# Designing a minibinder against a bacterial DUF1989 domain-containing protein

Target sequence: MTTRSIEIPHASARRVELATGDRLRVATPDGAQGGDLSFPGFDQALTRNVNGWERYGRPVMAFHADPGMRLYDGEGEPVLHVVACVGAGRNDVVMPGCYRELYADGRPGCRDLIAAALGLERRELTGMLSFFVSSRATDDWYDALSASQIAPGDSLVLEALRPTAVAISACPDTEIPGWRPGALLAEVTRG

Starting binder, 64 residues: MDLSHEELFFLNKKHGKLRIYPNINLIRTAKPLAKHLSEEQRKELEKEVEKAKKEVEEFKKEIE

The two are predicted to dock like this:
Amino acid sequence: MTTRSIEIPHASARRVELATGDRLRVATPDGAQGGDLSFPGFDQALTRNVNGWERYGRPVMAFHADPGMRLYDGEGEPVLHVVACVGAGRNDVVMPGCYRELYADGRPGCRDLIAAALGLERRELTGMLSFFVSSRATDDWYDALSASQIAPGDSLVLEALRPTAVAISACPDTEIPGWRPGALLAEVTRG
Amino acid sequence: MDLSHEELFFLNKKHGKLRIYPNINLIRTAKPLAKHLSEEQRKELEKEVEKAKKEVEEFKKEIE
Repeated sequence: MTTRSIEIPHASARRVELATGDRLRVATPDGAQGGDLSFPGFDQALTRNVNGWERYGRPVMAFHADPGMRLYDGEGEPVLHVVACVGAGRNDVVMPGCYRELYADGRPGCRDLIAAALGLERRELTGMLSFFVSSRATDDWYDALSASQIAPGDSLVLEALRPTAVAISACPDTEIPGWRPGALLAEVTRG
Repeated sequence: MDLSHEELFFLNKKHGKLRIYPNINLIRTAKPLAKHLSEEQRKELEKEVEKAKKEVEEFKKEIE
């Protein structure tokens, strides 16, 4: 069993390569930094539909990818398995991730950073998982920017179901209540 | 508009909220989704896809 780790500074992204069976742990050691992740071909809309129909037995979407659920590519093949989550935050699979045009100062958003790390154009990202978030849904509205209850050491564990790259960003947004700039930790465990 | 489907989903972001549309992405995702469904669910999927197609056509008429 081997473990390697990298630090992801605030407002940056890093890429890791996973082999089948590898576990990726994403953590917020200081308890204030959230972010996004993606992988080539991640289909967020399909993932919501597959997980929703599997969980509820009817045509509803699962807006979060909870432990036990999977993340799918556009062909419907499972790529990652959500193994565990520590903390009050959830894994949102609704939001496309922030992007440069949302920021008056021109800083790149998570979509920009992740696309670059994956070697893709921003519009080629068809899926994003936003971790350590709080969100609410009503019949008509989804509120993805509600206050976050994030704590030191909160983490997400994913398992690769096939070889894939994963890019992870420490979100540059400083206006989400309860968030503050910090680093994320990504640990890859094999064996 | 040059925004991806995911960015269009974001049109009301300035208030921190998104409008939940009926599942119009179902049209694009129906084929790979069907792999995961029972025969009964596939029949229901066909109905939901037809509903989504009608809603898209109604939206097009409204903006023309």

The binder's second helix lies along the target helix bearing A45, L46, N49 and V50, and reaches the target loop at D140 to Y142. Its first helix meets target Y99 and L102, and its third covers target W53 and P59.

All structures and binding outcomes here are computed, not measured. Each variant is compared with its parent, the best design so far. Swaps always name binder residues.

## I20F/L26F

I20 contacts target F63 and Y142 and forms a backbone hydrogen bond with D140; L26 grazes target N49. The variant ranks far worse. F20 meets target M61 and F63 but loses the bond, while F26 rests against N49. Extra bulk may disturb the fit, though neither swap is isolated.

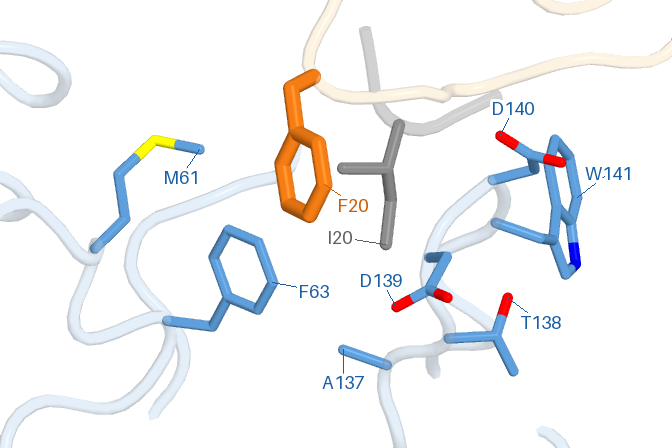
I20F, with the old side chain gray, the new one orange, and target M61, F63 and A137 to W141 blue. Here and below, any dashes link polar atoms that lie close in one sampled model; some don't hold up in repeat predictions, and the text doesn't count them.

## R19P

R19 lies against target W141. Predicted binding is essentially unchanged. P19 makes no lasting contact, but the binder shifts and its P22 reaches W141, perhaps compensating.

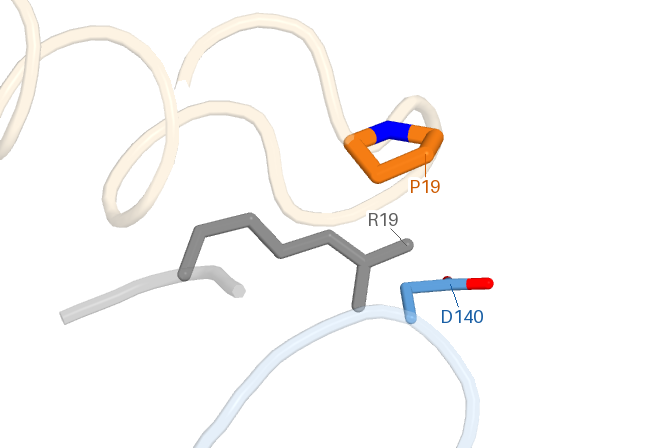
R19P near target D140, with the parent overlaid on the new pose.

## L18R/N25D/K35F

L18 pairs its backbone with target Y142, N25 touches target A45, and K35 bonds to target E75 and E77. This variant ranks level with the parent. In a shifted pose, R18 and F35 lose those bonds, while D25 forms a salt bridge with target R48. Gains and losses may cancel.

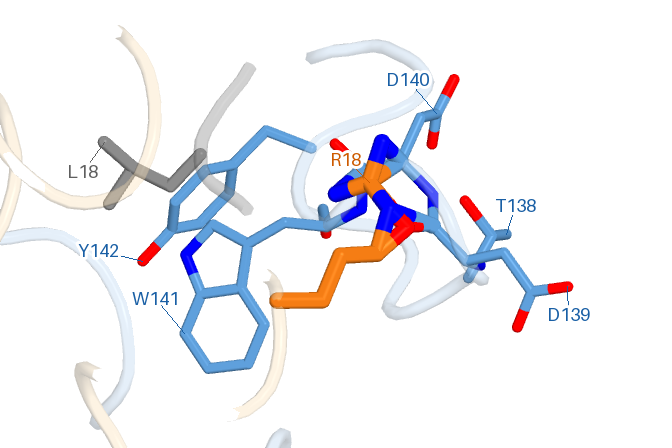
L18R beside target T138 to Y142, with the parent overlaid on the new pose.

## F10D/G16L/R28A

F10 contacts target Y99, G16 skims the target around Y142, and R28 forms a salt bridge with target D43. Predicted binding is greatly reduced. The binder moves and L16 gains a backbone bond to target Y142, but D10 and A28 disengage. Losing the ring, the salt bridge or both could be responsible.

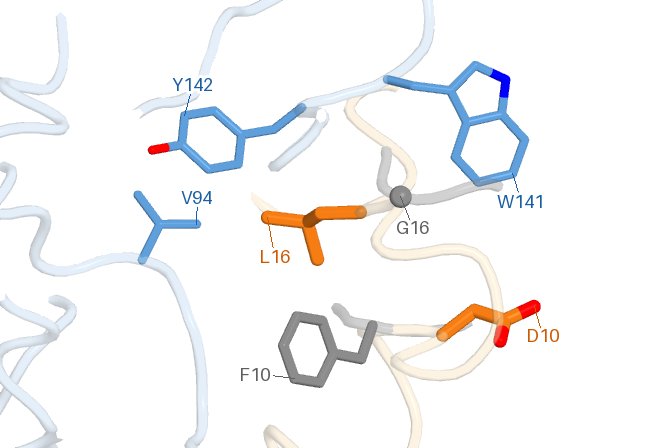
G16L and F10D with target V94, W141 and Y142, the parent overlaid on the new pose.

## N12Q/L37Q

N12 brushes target W141, and L37 leans on target W53. The pair scores below the parent. Q12 has no stable partner, while Q37 still meets W53, where a polar amide may suit the indole ring less well than leucine.

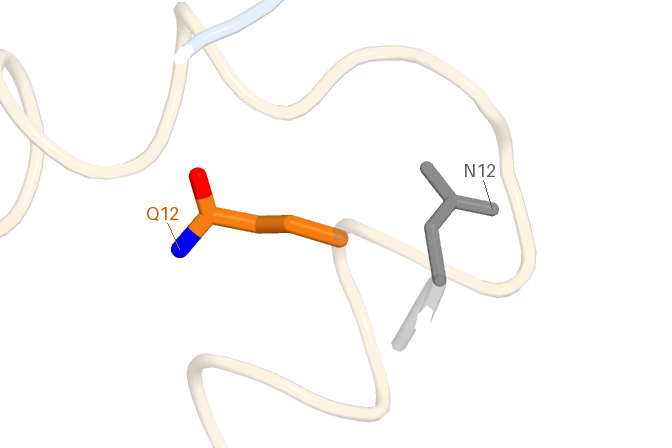
N12Q, with the parent overlaid on the new pose and no target residue near enough to draw.

## T29E

T29 touches target A45 and L46 and hydrogen-bonds to N49. The swap ranks lower. E29 bonds to the backbone of target L46 but sits near the acidic D43, so charge repulsion is a likely cost.

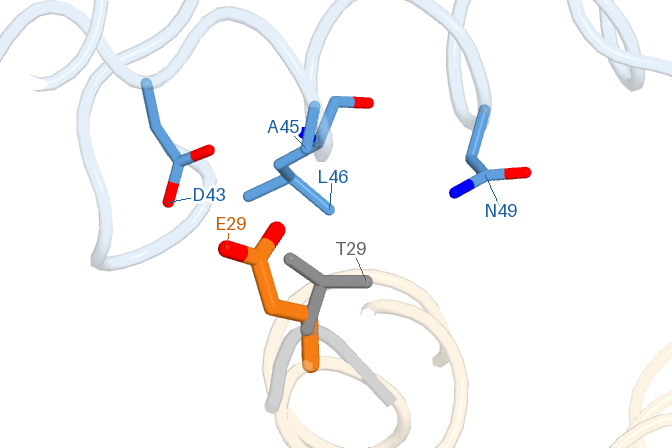
T29E among target D43, A45, L46 and N49.

## E6T/K13L/L45D

E6 lightly touches target P96, K13 meets target L102, and L45 rests on target W53. The variant scores far below the parent. It cannot be placed reliably, so its contacts are unknown. A charge beside W53 is one plausible cause.

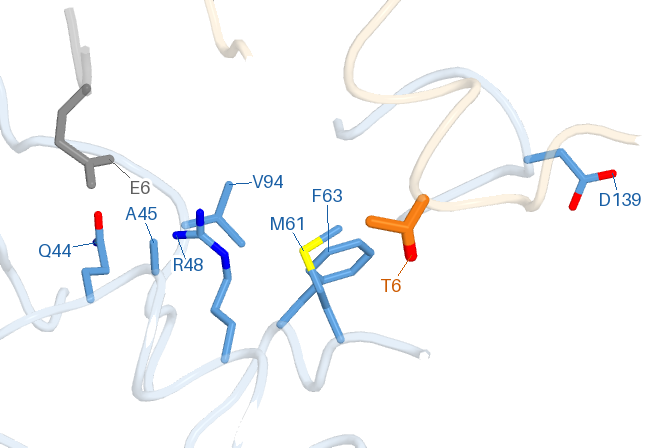
E6T, with the variant overlaid on the parent's pose, showing target residues including Q44, R48, F63 and V94.

## R28Y

R28 pairs with the carboxylate of target D43. Predicted binding falls sharply, and no dependable binding arrangement emerges. Tyrosine cannot supply the positive charge, which, alongside the variant containing R28A, suggests that the salt bridge anchors the binder.

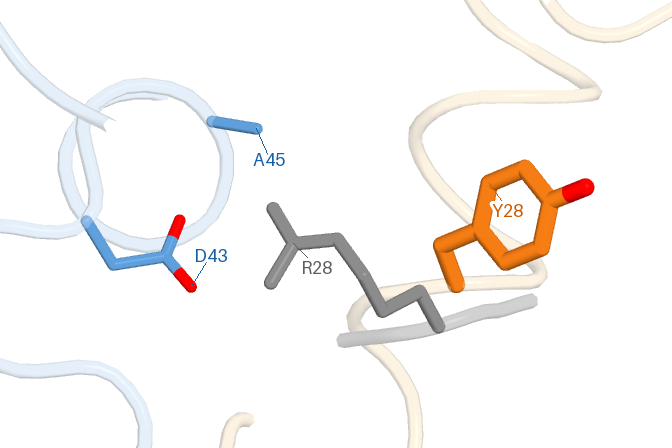
R28Y beside target D43 and A45.

## L45K

L45 sits against target W53. This variant ranks worse. K45 still reaches the ring, though binder T29 loses its bond to target N49. Both charged residues tried at position 45 accompany a decline, suggesting a preference for hydrophobic packing.

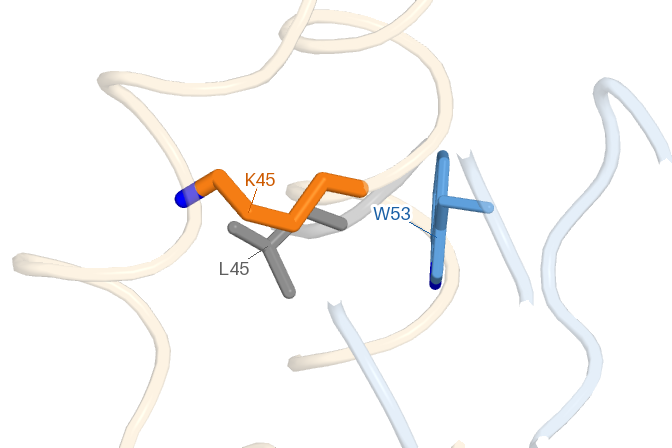
L45K next to target W53.

## N25Q/R42K

N25 contacts target A45, while R42 has no lasting partner. Predicted binding is improved, and this variant replaces the starting design as parent. Q25 keeps the same contact and K42 stays free, so local contacts do not explain the gain. Elsewhere, binder E6, Y21 and P22 pick up target P96, R48 and W141 respectively, while T29 loses its bond to target N49.

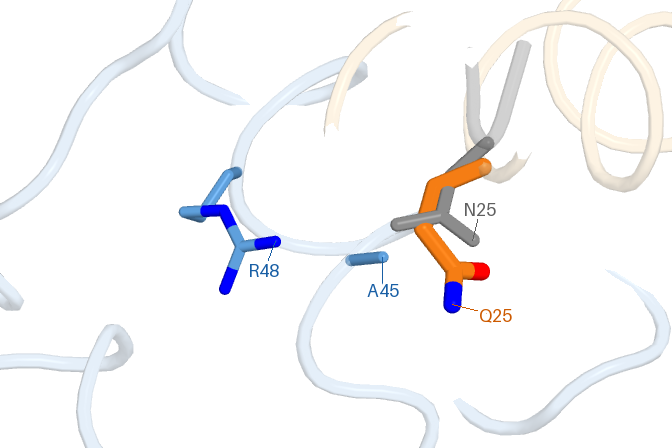
N25Q beside target A45 and R48.

## T29F

In this parent, T29 rests on target L46. The swap ranks lower. F29 touches target A45, L46 and N49, but the binder shifts, and its H5 and E6 lose contacts. The ring is probably too large to fit without displacing the first helix.

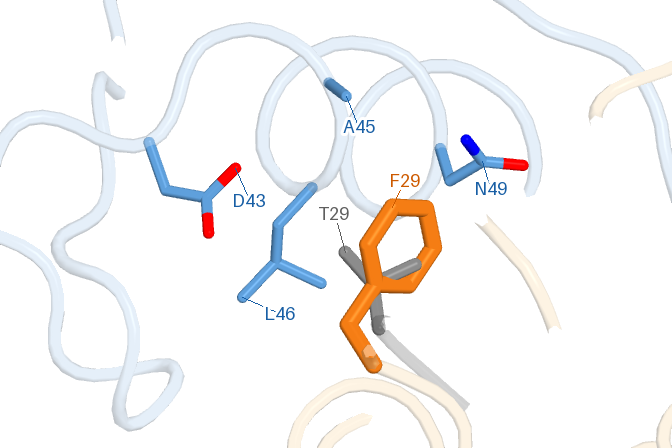
T29F among target D43, A45, L46 and N49.

## P22F

P22 touches target M61 and W141. The variant scores above the parent and is carried forward. F22 nestles among target R48, M61, F63, V94 and D139, and binder F10 gains target M95 and L102. The ring appears to fill a largely hydrophobic pocket that proline only borders.

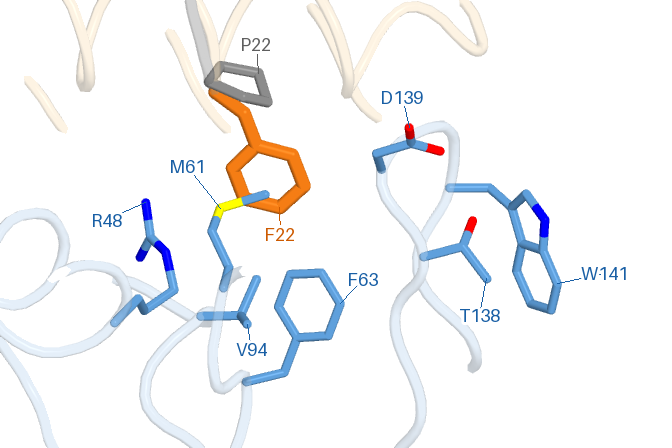
P22F with target R48, M61, F63, V94, T138, D139 and W141.

## T29V

T29 again contacts target L46. Predicted binding holds about steady, and the parent stays. V29 adds target A45, while binder F10 loses target P96. Valine is close to threonine in size, so the hydroxyl seems dispensable.

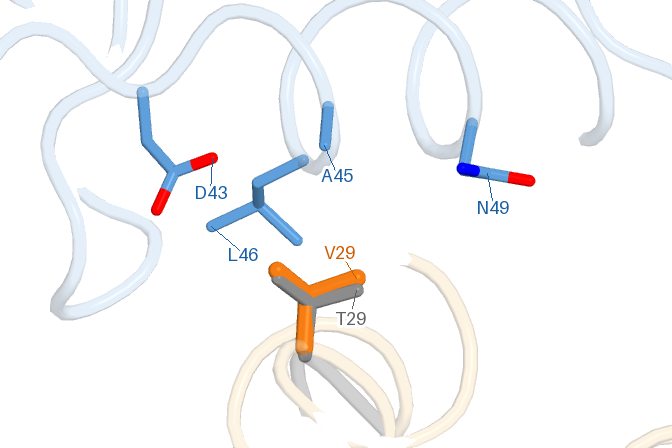
T29V among target D43, A45, L46 and N49.

## E6Q/F9D/F22N

E6 forms salt bridges with target R111 and R122, F9 covers target V94 to P96, and F22 occupies its pocket. The combination ranks worse. Q6 retains only target Y99, N22 only target M61, and D9 has no stable contact. Lost charge pairing and lost aromatic packing may both contribute.

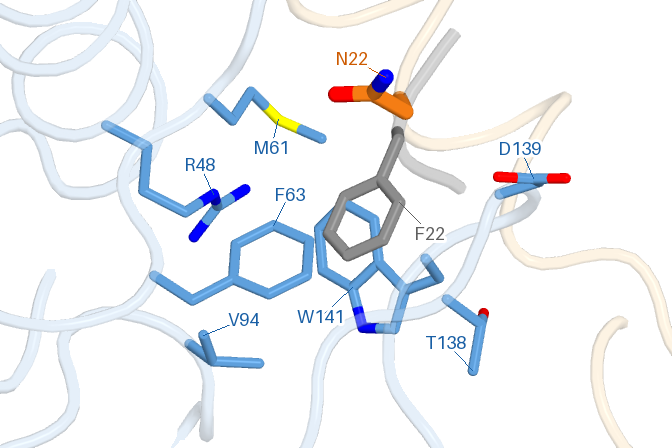
F22N with target R48, M61, F63, V94, T138, D139 and W141.

## F10R/G16A/L18A

F10 lies among target M95, P96, Y99 and L102. G16 grazes target D140, while L18 bonds to that residue's backbone and lines D140 to Y142. The variant ranks far lower. R10 only skims its patch, A16 is disengaged, and A18 keeps just target W141. As with F10D, a charge replacing the ring is a plausible cause, but neither swap is tested alone.

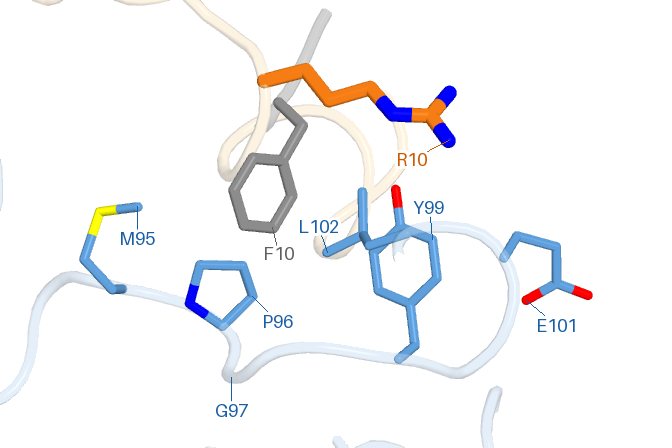
F10R with target M95, P96, G97, Y99, E101 and L102.

## F10Y/L18M/P32K

F10 and L18 start from the same contacts, and P32 touches target L46 and E75. The ranking hardly moves, so the parent is retained. Y10 keeps target Y99 and L102, M18 follows the loop without the backbone bond, and K32 forms a salt bridge with target E75 as binder K35 loses its bond there. Conserving aromatic and hydrophobic character probably preserves enough packing.

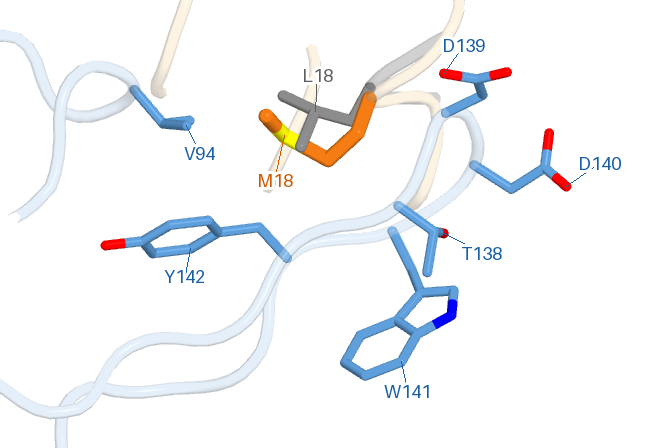
L18M beside target V94 and T138 to Y142.

## N12T/T29V/K51E

N12 and K51 have no persistent target contacts, and T29 meets target L46. This variant ranks higher and is kept. V29 adds target A45, while T12 and E51 stay off the interface. Since T29V alone makes little difference, the gain presumably involves one or both of the other swaps, in a way the contacts do not reveal.

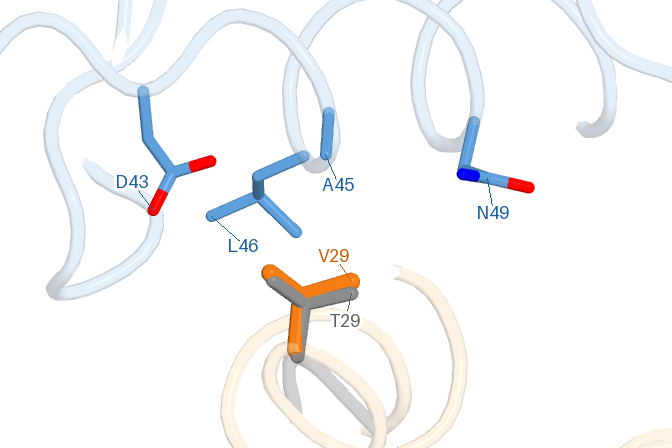
T29V with target D43, A45, L46 and N49.

## The final design

The best design carries N12T/P22F/N25Q/T29V/R42K/K51E and ranks far better than the start, with a confidently predicted interface.

Final sequence: MDLSHEELFFLTKKHGKLRIYFNIQLIRVAKPLAKHLSEEQKKELEKEVEEAKKEVEEFKKEIE

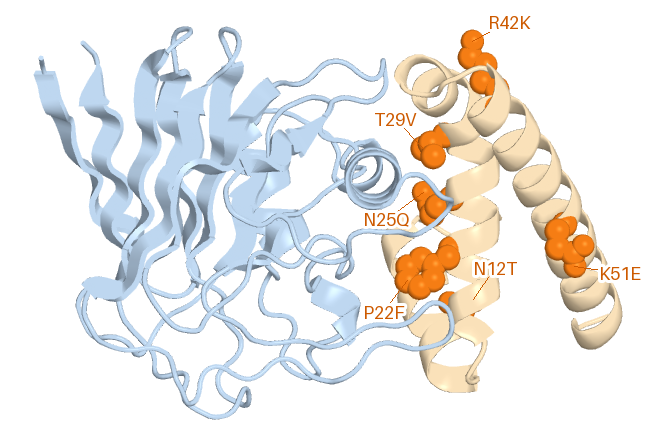
The final complex, with the target pale blue, the binder pale orange, and side chains that differ from the start as orange spheres.

## What this target wants from a binder

The predictions most clearly favor arginine at binder position 28, paired with target D43, and phenylalanine at 22, in the pocket around target M61, F63 and V94. Single swaps support both. They also favor a small, uncharged threonine or valine at 29, against target L46, and leucine over lysine at 45, against target W53.

Evidence from combined swaps is less certain. It points to aromatic residues at binder positions 9 and 10 for the target surface around M95 and Y99, and glutamate at 6 for target R111 and R122. It also supports glutamine at 25 and leucine at 37. Leucine or methionine at 18 fits along target D140 to Y142, although arginine is tolerated in one shifted pose.

The changes to avoid, by these predictions, are removing R28, putting an acid or a bulky ring at 29, and replacing the hydrophobic residues at 10, 37 or 45 with charged or strongly polar ones. Added bulk is favored only where there seems to be room: phenylalanine improves predicted binding at 22, but reduces it at 29, or at 20 and 26 together.